Biochemist: What surface of the target does the binder cover?

Structural biologist: The target is a replication terminator protein from Thomasclavelia. Our 87-residue minibinder lays its third strand along a target strand and covers one face of a neighbouring helix. The structures and outcomes we discuss are model predictions, plausible but untested by experiment.

Biochemist: The target sequence is: MKMEAKYTRSILDINNGSIVKLIDEELKKVMVNMFDEGTDDKARTLTVKLTFIPKNDKKEMSVKPVITSKLSPKKSEEIHLFNQVQYDKDTGEVTGFRLQEFTGVVAGQLDLSGDVAEPTQPVCIEIKPKEK

The starting binder is: SEVEVSQFQDDDGIYHIEISVDGVIVESGTFYDEDDAVDTALEMLAEMIDEEEDPENKELLRMLADEFLEQIREGKKRIRIRVRINN

Co-folded model of the target and the binder:
Amino acid sequence: MKMEAKYTRSILDINNGSIVKLIDEELKKVMVNMFDEGTDDKARTLTVKLTFIPKNDKKEMSVKPVITSKLSPKKSEEIHLFNQVQYDKDTGEVTGFRLQEFTGVVAGQLDLSGDVAEPTQPVCIEIKPKEK
Amino acid sequence: SEVEVSQFQDDDGIYHIEISVDGVIVESGTFYDEDDAVDTALEMLAEMIDEEEDPENKELLRMLADEFLEQIREGKKRIRIRVRINN
Repeated sequence: MKMEAKYTRSILDINNGSIVKLIDEELKKVMVNMFDEGTDDKARTLTVKLTFIPKNDKKEMSVKPVITSKLSPKKSEEIHLFNQVQYDKDTGEVTGFRLQEFTGVVAGQLDLSGDVAEPTQPVCIEIKPKEK
Repeated sequence: SEVEVSQFQDDDGIYHIEISVDGVIVESGTFYDEDDAVDTALEMLAEMIDEEEDPENKELLRMLADEFLEQIREGKKRIRIRVRINN
């Protein structure tokens, strides 16, 4: 004989909806994090844990709800750079790097005052060969 | 980065745990039982410590967890403590 269950109400409805109240409070935190412009687009998780503890020779039970969420952190700010690798003409080995900022300004472009905008100086990194 | 641990009980009697990084909540929970809130906060912090690769940051996070427990033992009703870790 196949075992079937009929439910007159959800277990989530017991105790005047106290479990749902915890879930809804946690959902607010999920929504605030989800629509915060400073957080990423990765999935957020809300977890409902119900622990059932038998009592009185299993004639009674208690239910303990714990609601948690894992949310997304603040996005990392990225700084975009051009990297030009420098080589030794004789050996072909890397001798350094030249890092140039993305300013959004085209060389020779006029700023709002009509002046020619100046590009920033690159960060130059020199790699010295190990001495013998 | 600034890591903050917050615990409070709201007007409906619900306990809240919130762990924030740079002002953004990254882990949280709601509870009717303060002991459940404390246990969960310590589990969340233990996970963060385990995932942290820098030994100095691990120790700073352990100090955060220790201070949280100390304030619980002192019977504080609202806890908000923070530590700055190196990134």

Each step changes the template, the best binder so far. What happens with E27R, in the third strand?

Structural biologist: E27 only grazes the target's S69 and K70. With arginine, computed binding goes up. R27 lies against K70 despite their like charges, and that lysine swaps its salt bridge from the binder's E47 to E51. The added packing may outweigh the repulsion. E27R enters the template.

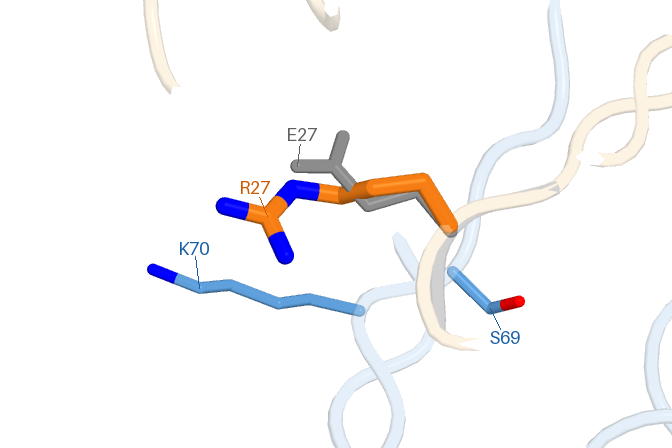
E27R beside the target's S69 and K70, with the old side chain gray, the new one orange and target residues blue. These views use one predicted model apiece and draw its polar contacts as dashes; the text goes by what most predictions agree on, which may be fewer bonds.

Biochemist: And I25F, on the same strand?

Structural biologist: I25 rests against the target's L71, and its backbone hydrogen-bonds to the target's N33. The change is predicted to impair binding. The hydrogen bond survives but the L71 contact goes, perhaps because a flat ring fits poorly where a branched side chain sat.

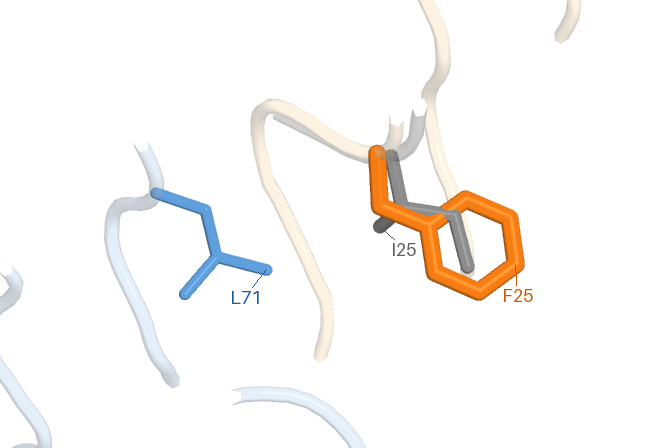
I25F with the target's L71.

Biochemist: What about I14R, in the second strand?

Structural biologist: I14 nestles against K21 and L22 on the target helix. Computed binding goes down sharply. Arginine forms a salt bridge with the target's E25, but the packing disappears, as does the bridge from the binder's D12 to K21. A new ion pair seems a poor substitute for that hydrophobic contact.

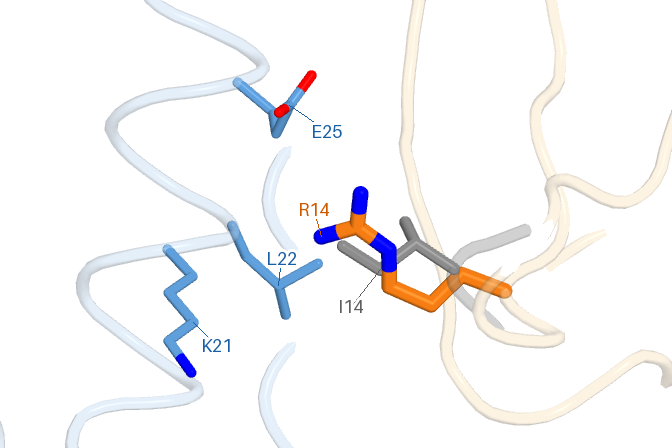
I14R with the target's K21, L22 and E25.

Biochemist: How does I25T fare?

Structural biologist: It replaces the isoleucine that touches the target's L71 and N33, and is predicted to be neutral. Threonine keeps both contacts, probably because it shares isoleucine's branching near the backbone. The template retains I25.

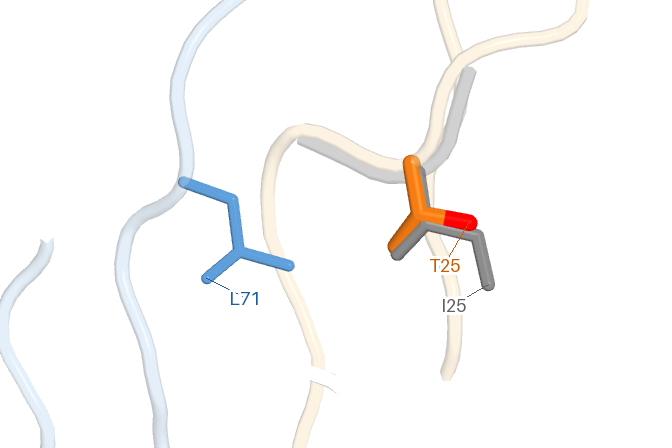
I25T beside the target's L71.

Biochemist: Next is F31S, in the third strand.

Structural biologist: F31 leans on the target's V66. Removing the ring is predicted to be harmless. Serine hardly reaches V66, but the binder's T40 now touches it, which may compensate. We keep F31.

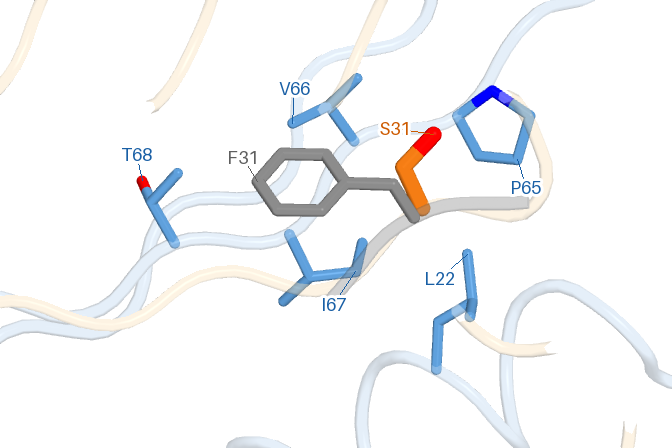
F31S with the target's L22 and strand residues P65 to T68.

Biochemist: And E51D, in the binder's first helix?

Structural biologist: E51 makes the salt bridge to the target's K70. Computed binding stays about level. The shorter aspartate has no lasting target contact, so that bridge apparently contributes little. E51 stays.

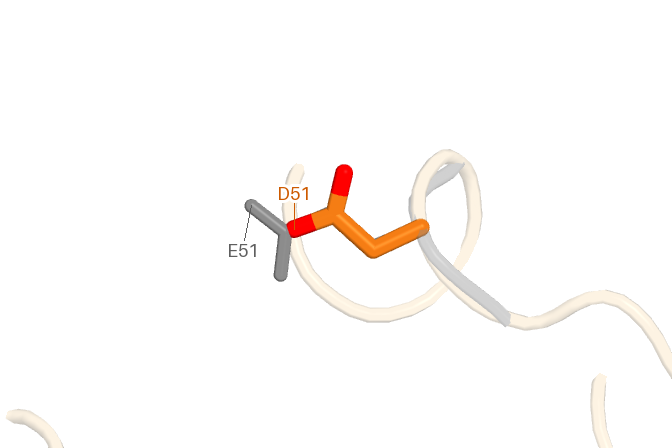
E51D, with the old binder laid onto the new pose and no target residue near enough to draw.

Biochemist: What does E18S do, in the second strand?

Structural biologist: E18 lies along the target's K29 and forms a salt bridge with it. This change is expected to hurt. Serine only brushes the lysine, and losing the negative charge there is a likely cause.

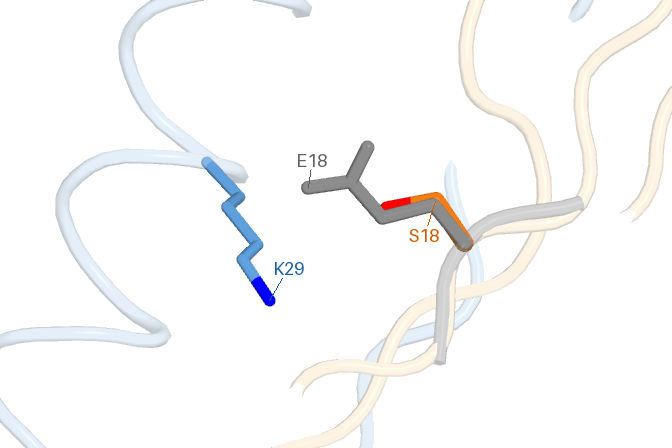
E18S with the target's K29.

Biochemist: Then comes D36K, in the first helix.

Structural biologist: D36 touches the target's K64 and V66, pairing its charge with K64. The reversal is predicted to be deleterious. Lysine still reaches V66 but loses K64, presumably because attraction has become repulsion.

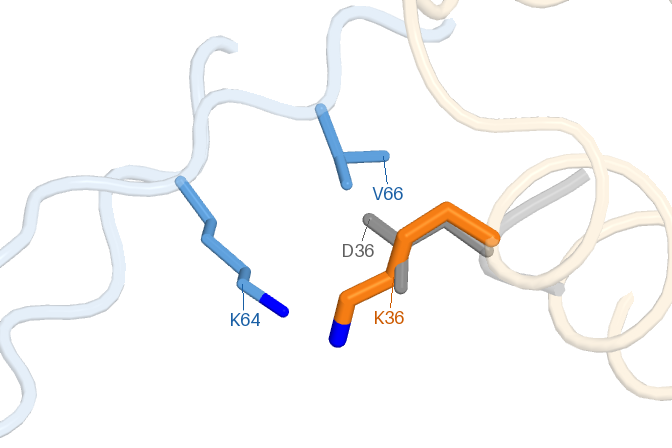
D36K with the target's K64 and V66.

Biochemist: What about F31L?

Structural biologist: Again the ring on the target's V66 is replaced, and computed binding is essentially unchanged. Leucine preserves the contact. Since serine is tolerated too, this position looks undemanding. The template is unaltered.

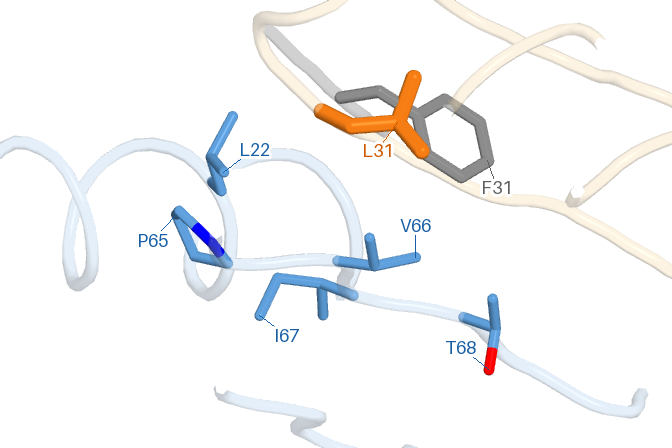
F31L beside the target's L22 and P65 to T68.

Biochemist: And S28W, in the third strand?

Structural biologist: S28 hydrogen-bonds to the target's E26 and S69, and also pairs with S69 backbone to backbone. Tryptophan is predicted to be severely harmful. The model finds no reliable placement for the binder, so there are no new contacts to read. The large ring probably cannot fit between the target's helix and strand.

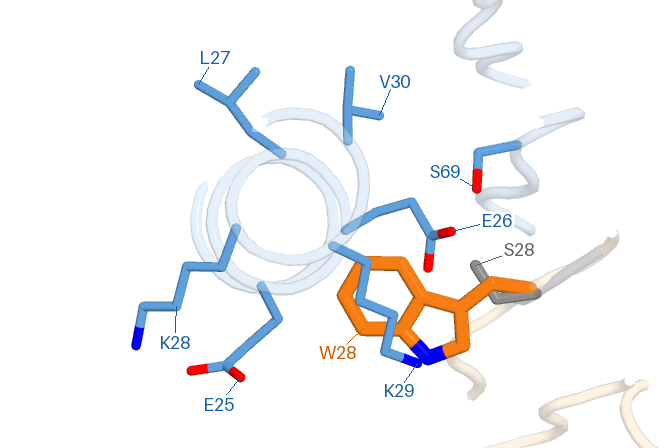
S28W laid onto the earlier design's pose, with the target's E25 to V30 and S69.

Biochemist: How about D12E, in a loop?

Structural biologist: D12 touches the target's K21 and makes a salt bridge to it, while sitting near the like charge of its E25. The change is predicted to be neutral. Glutamate repeats all of this, suggesting the extra length hardly matters. D12 remains.

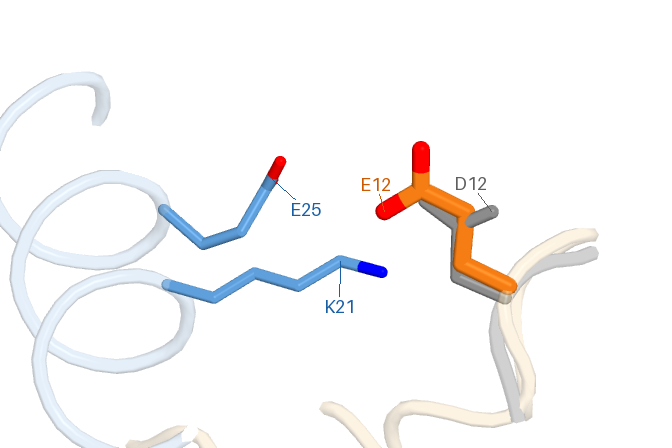
D12E with the target's K21 and E25.

Biochemist: What happens with S28G?

Structural biologist: This removes the hydroxyl from the serine bonded to the target's E26 and S69. It is predicted to improve binding. Glycine keeps the backbone pairing with S69, the binder's G29 gains a backbone hydrogen bond to the target's K29, and its T30 settles against the target's E25, although E18 loses its salt bridge. Having no side chain may let the strand sit closer. S28G joins E27R in the template.

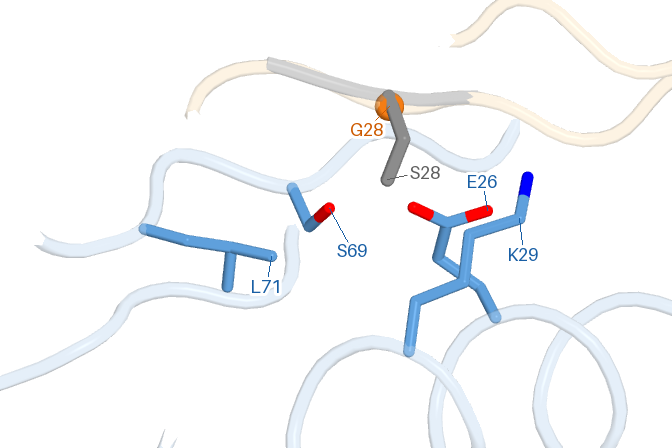
S28G with the target's E26, K29, S69 and L71.

Biochemist: And next door, G29R?

Structural biologist: The backbone of G29 hydrogen-bonds to the target's E26 and K29. Computed binding goes down steeply, and the model cannot settle on a complex. Arginine likely crowds a spot where the backbone needs to approach closely.

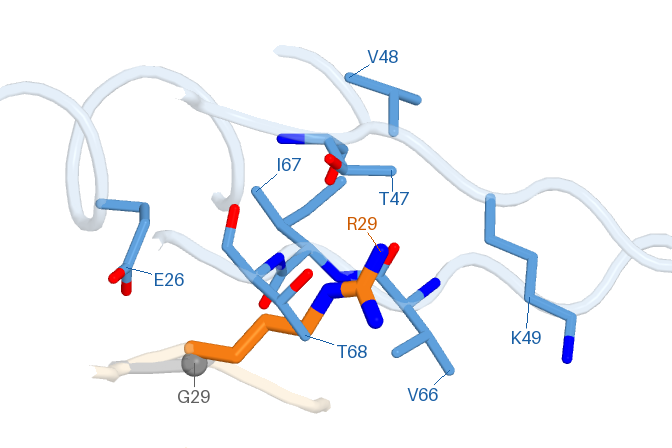
G29R laid onto the earlier design's pose, with the target's E26, T47 to K49 and V66 to T68.

Biochemist: What about E18Y?

Structural biologist: In this template, E18 touches the target's K29 without a salt bridge. Tyrosine is expected to hurt badly. It still lies against K29, so the contacts do not explain the drop. As with serine, the missing negative charge may matter.

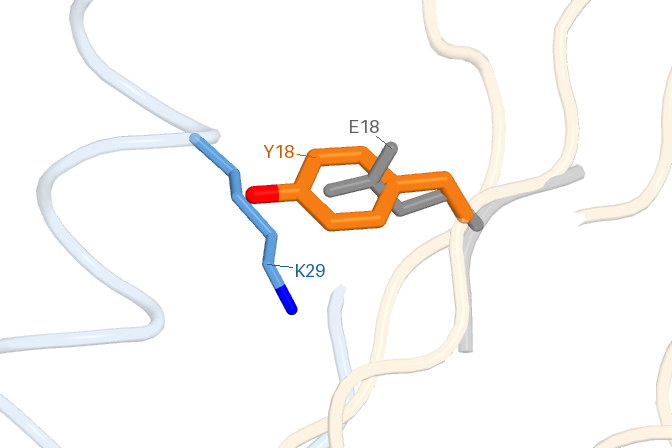
E18Y beside the target's K29.

Biochemist: And I14A?

Structural biologist: That trims the isoleucine resting on the target's K21 and L22, and is predicted to impair binding greatly. Alanine scarcely reaches L22, and the binder's D12 again loses K21. Taken with arginine, this suggests a need for hydrophobic bulk, which may also hold the nearby loop in place.

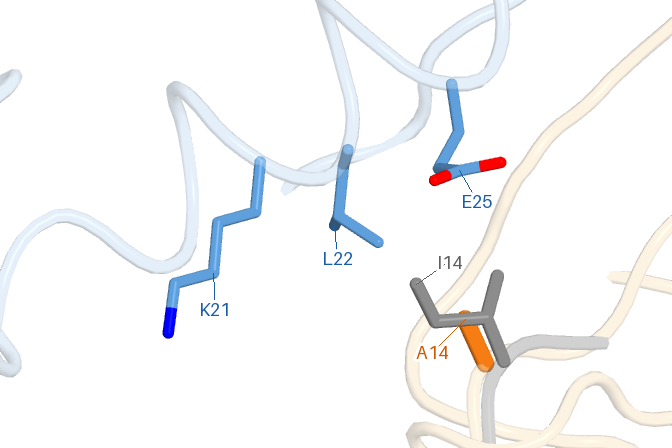
I14A with the target's K21, L22 and E25.

Biochemist: How does D12E behave now that the template has G28?

Structural biologist: D12 still pairs with the target's K21, close to its E25. The change is predicted to be harmless here too. The contacts are the same, so either acid seems to serve, and we keep D12.

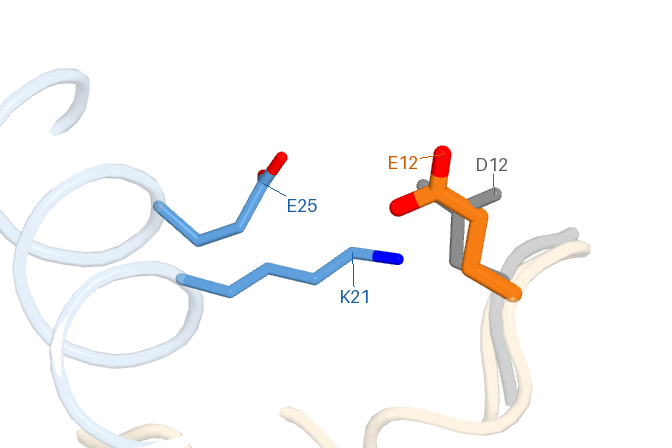
D12E in the G28 template, with the target's K21 and E25.

Biochemist: What does E18D give?

Structural biologist: It shortens the glutamate lying against the target's K29. Computed binding holds steady. Aspartate makes a salt bridge to K29, while the binder's T30 loses its packing against the target's E25. This fits a preference for negative charge at 18, but the template keeps E18.

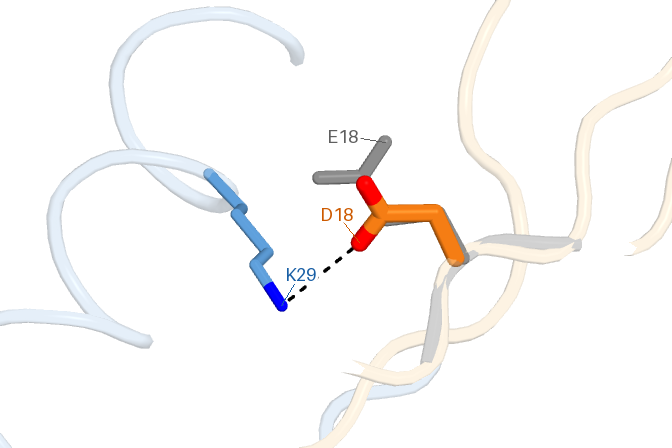
E18D with the target's K29.

Biochemist: And G28E?

Structural biologist: G28 holds the target's S69 through backbone hydrogen bonds. Glutamate is predicted to be strongly deleterious, and no dependable pose emerges. As with tryptophan, lack of room is the likely problem, possibly worsened by the negative charge of the target's E26.

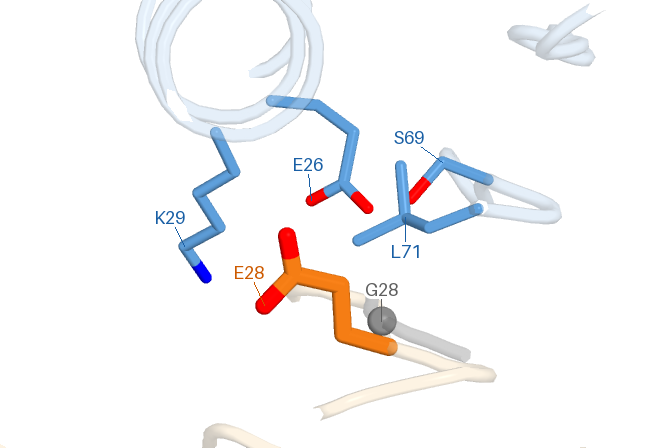
G28E with the target's E26, K29, S69 and L71.

Biochemist: Which design comes out best overall?

Structural biologist: The one carrying E27R+S28G. Its computed binding is far better than the starting binder's, and its interface is predicted with confidence.

Its sequence is: SEVEVSQFQDDDGIYHIEISVDGVIVRGGTFYDEDDAVDTALEMLAEMIDEEEDPENKELLRMLADEFLEQIREGKKRIRIRVRINN

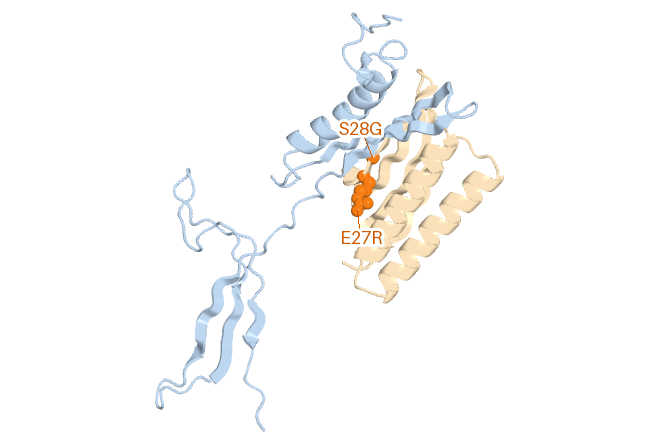
The whole final complex, with the target pale blue, the binder pale orange and the side chains that differ from the start as orange spheres.

Biochemist: So what does this target want from a binder?

Structural biologist: The predictions favor a close-fitting strand, with the backbones of binder residues 26, 28 and 30 paired to the target's L71, S69 and I67. Glycine does best among the residues tried at 28 and 29, and large side chains there should be avoided. At 27, arginine is preferred to glutamate.

On either side, they favor branched side chains: isoleucine at 14 against the target's K21 and L22, rather than alanine or arginine, and isoleucine or threonine at 25 against its L71, rather than phenylalanine.

They also favor an acid at binder position 18 facing the target's K29, and aspartate over lysine at 36 facing its K64. Either acid works at 12 and 51, and position 31 tolerates smaller residues. Above all, the predictions favor leaving room for the backbones to meet and preserving the hydrophobic contact on the target helix.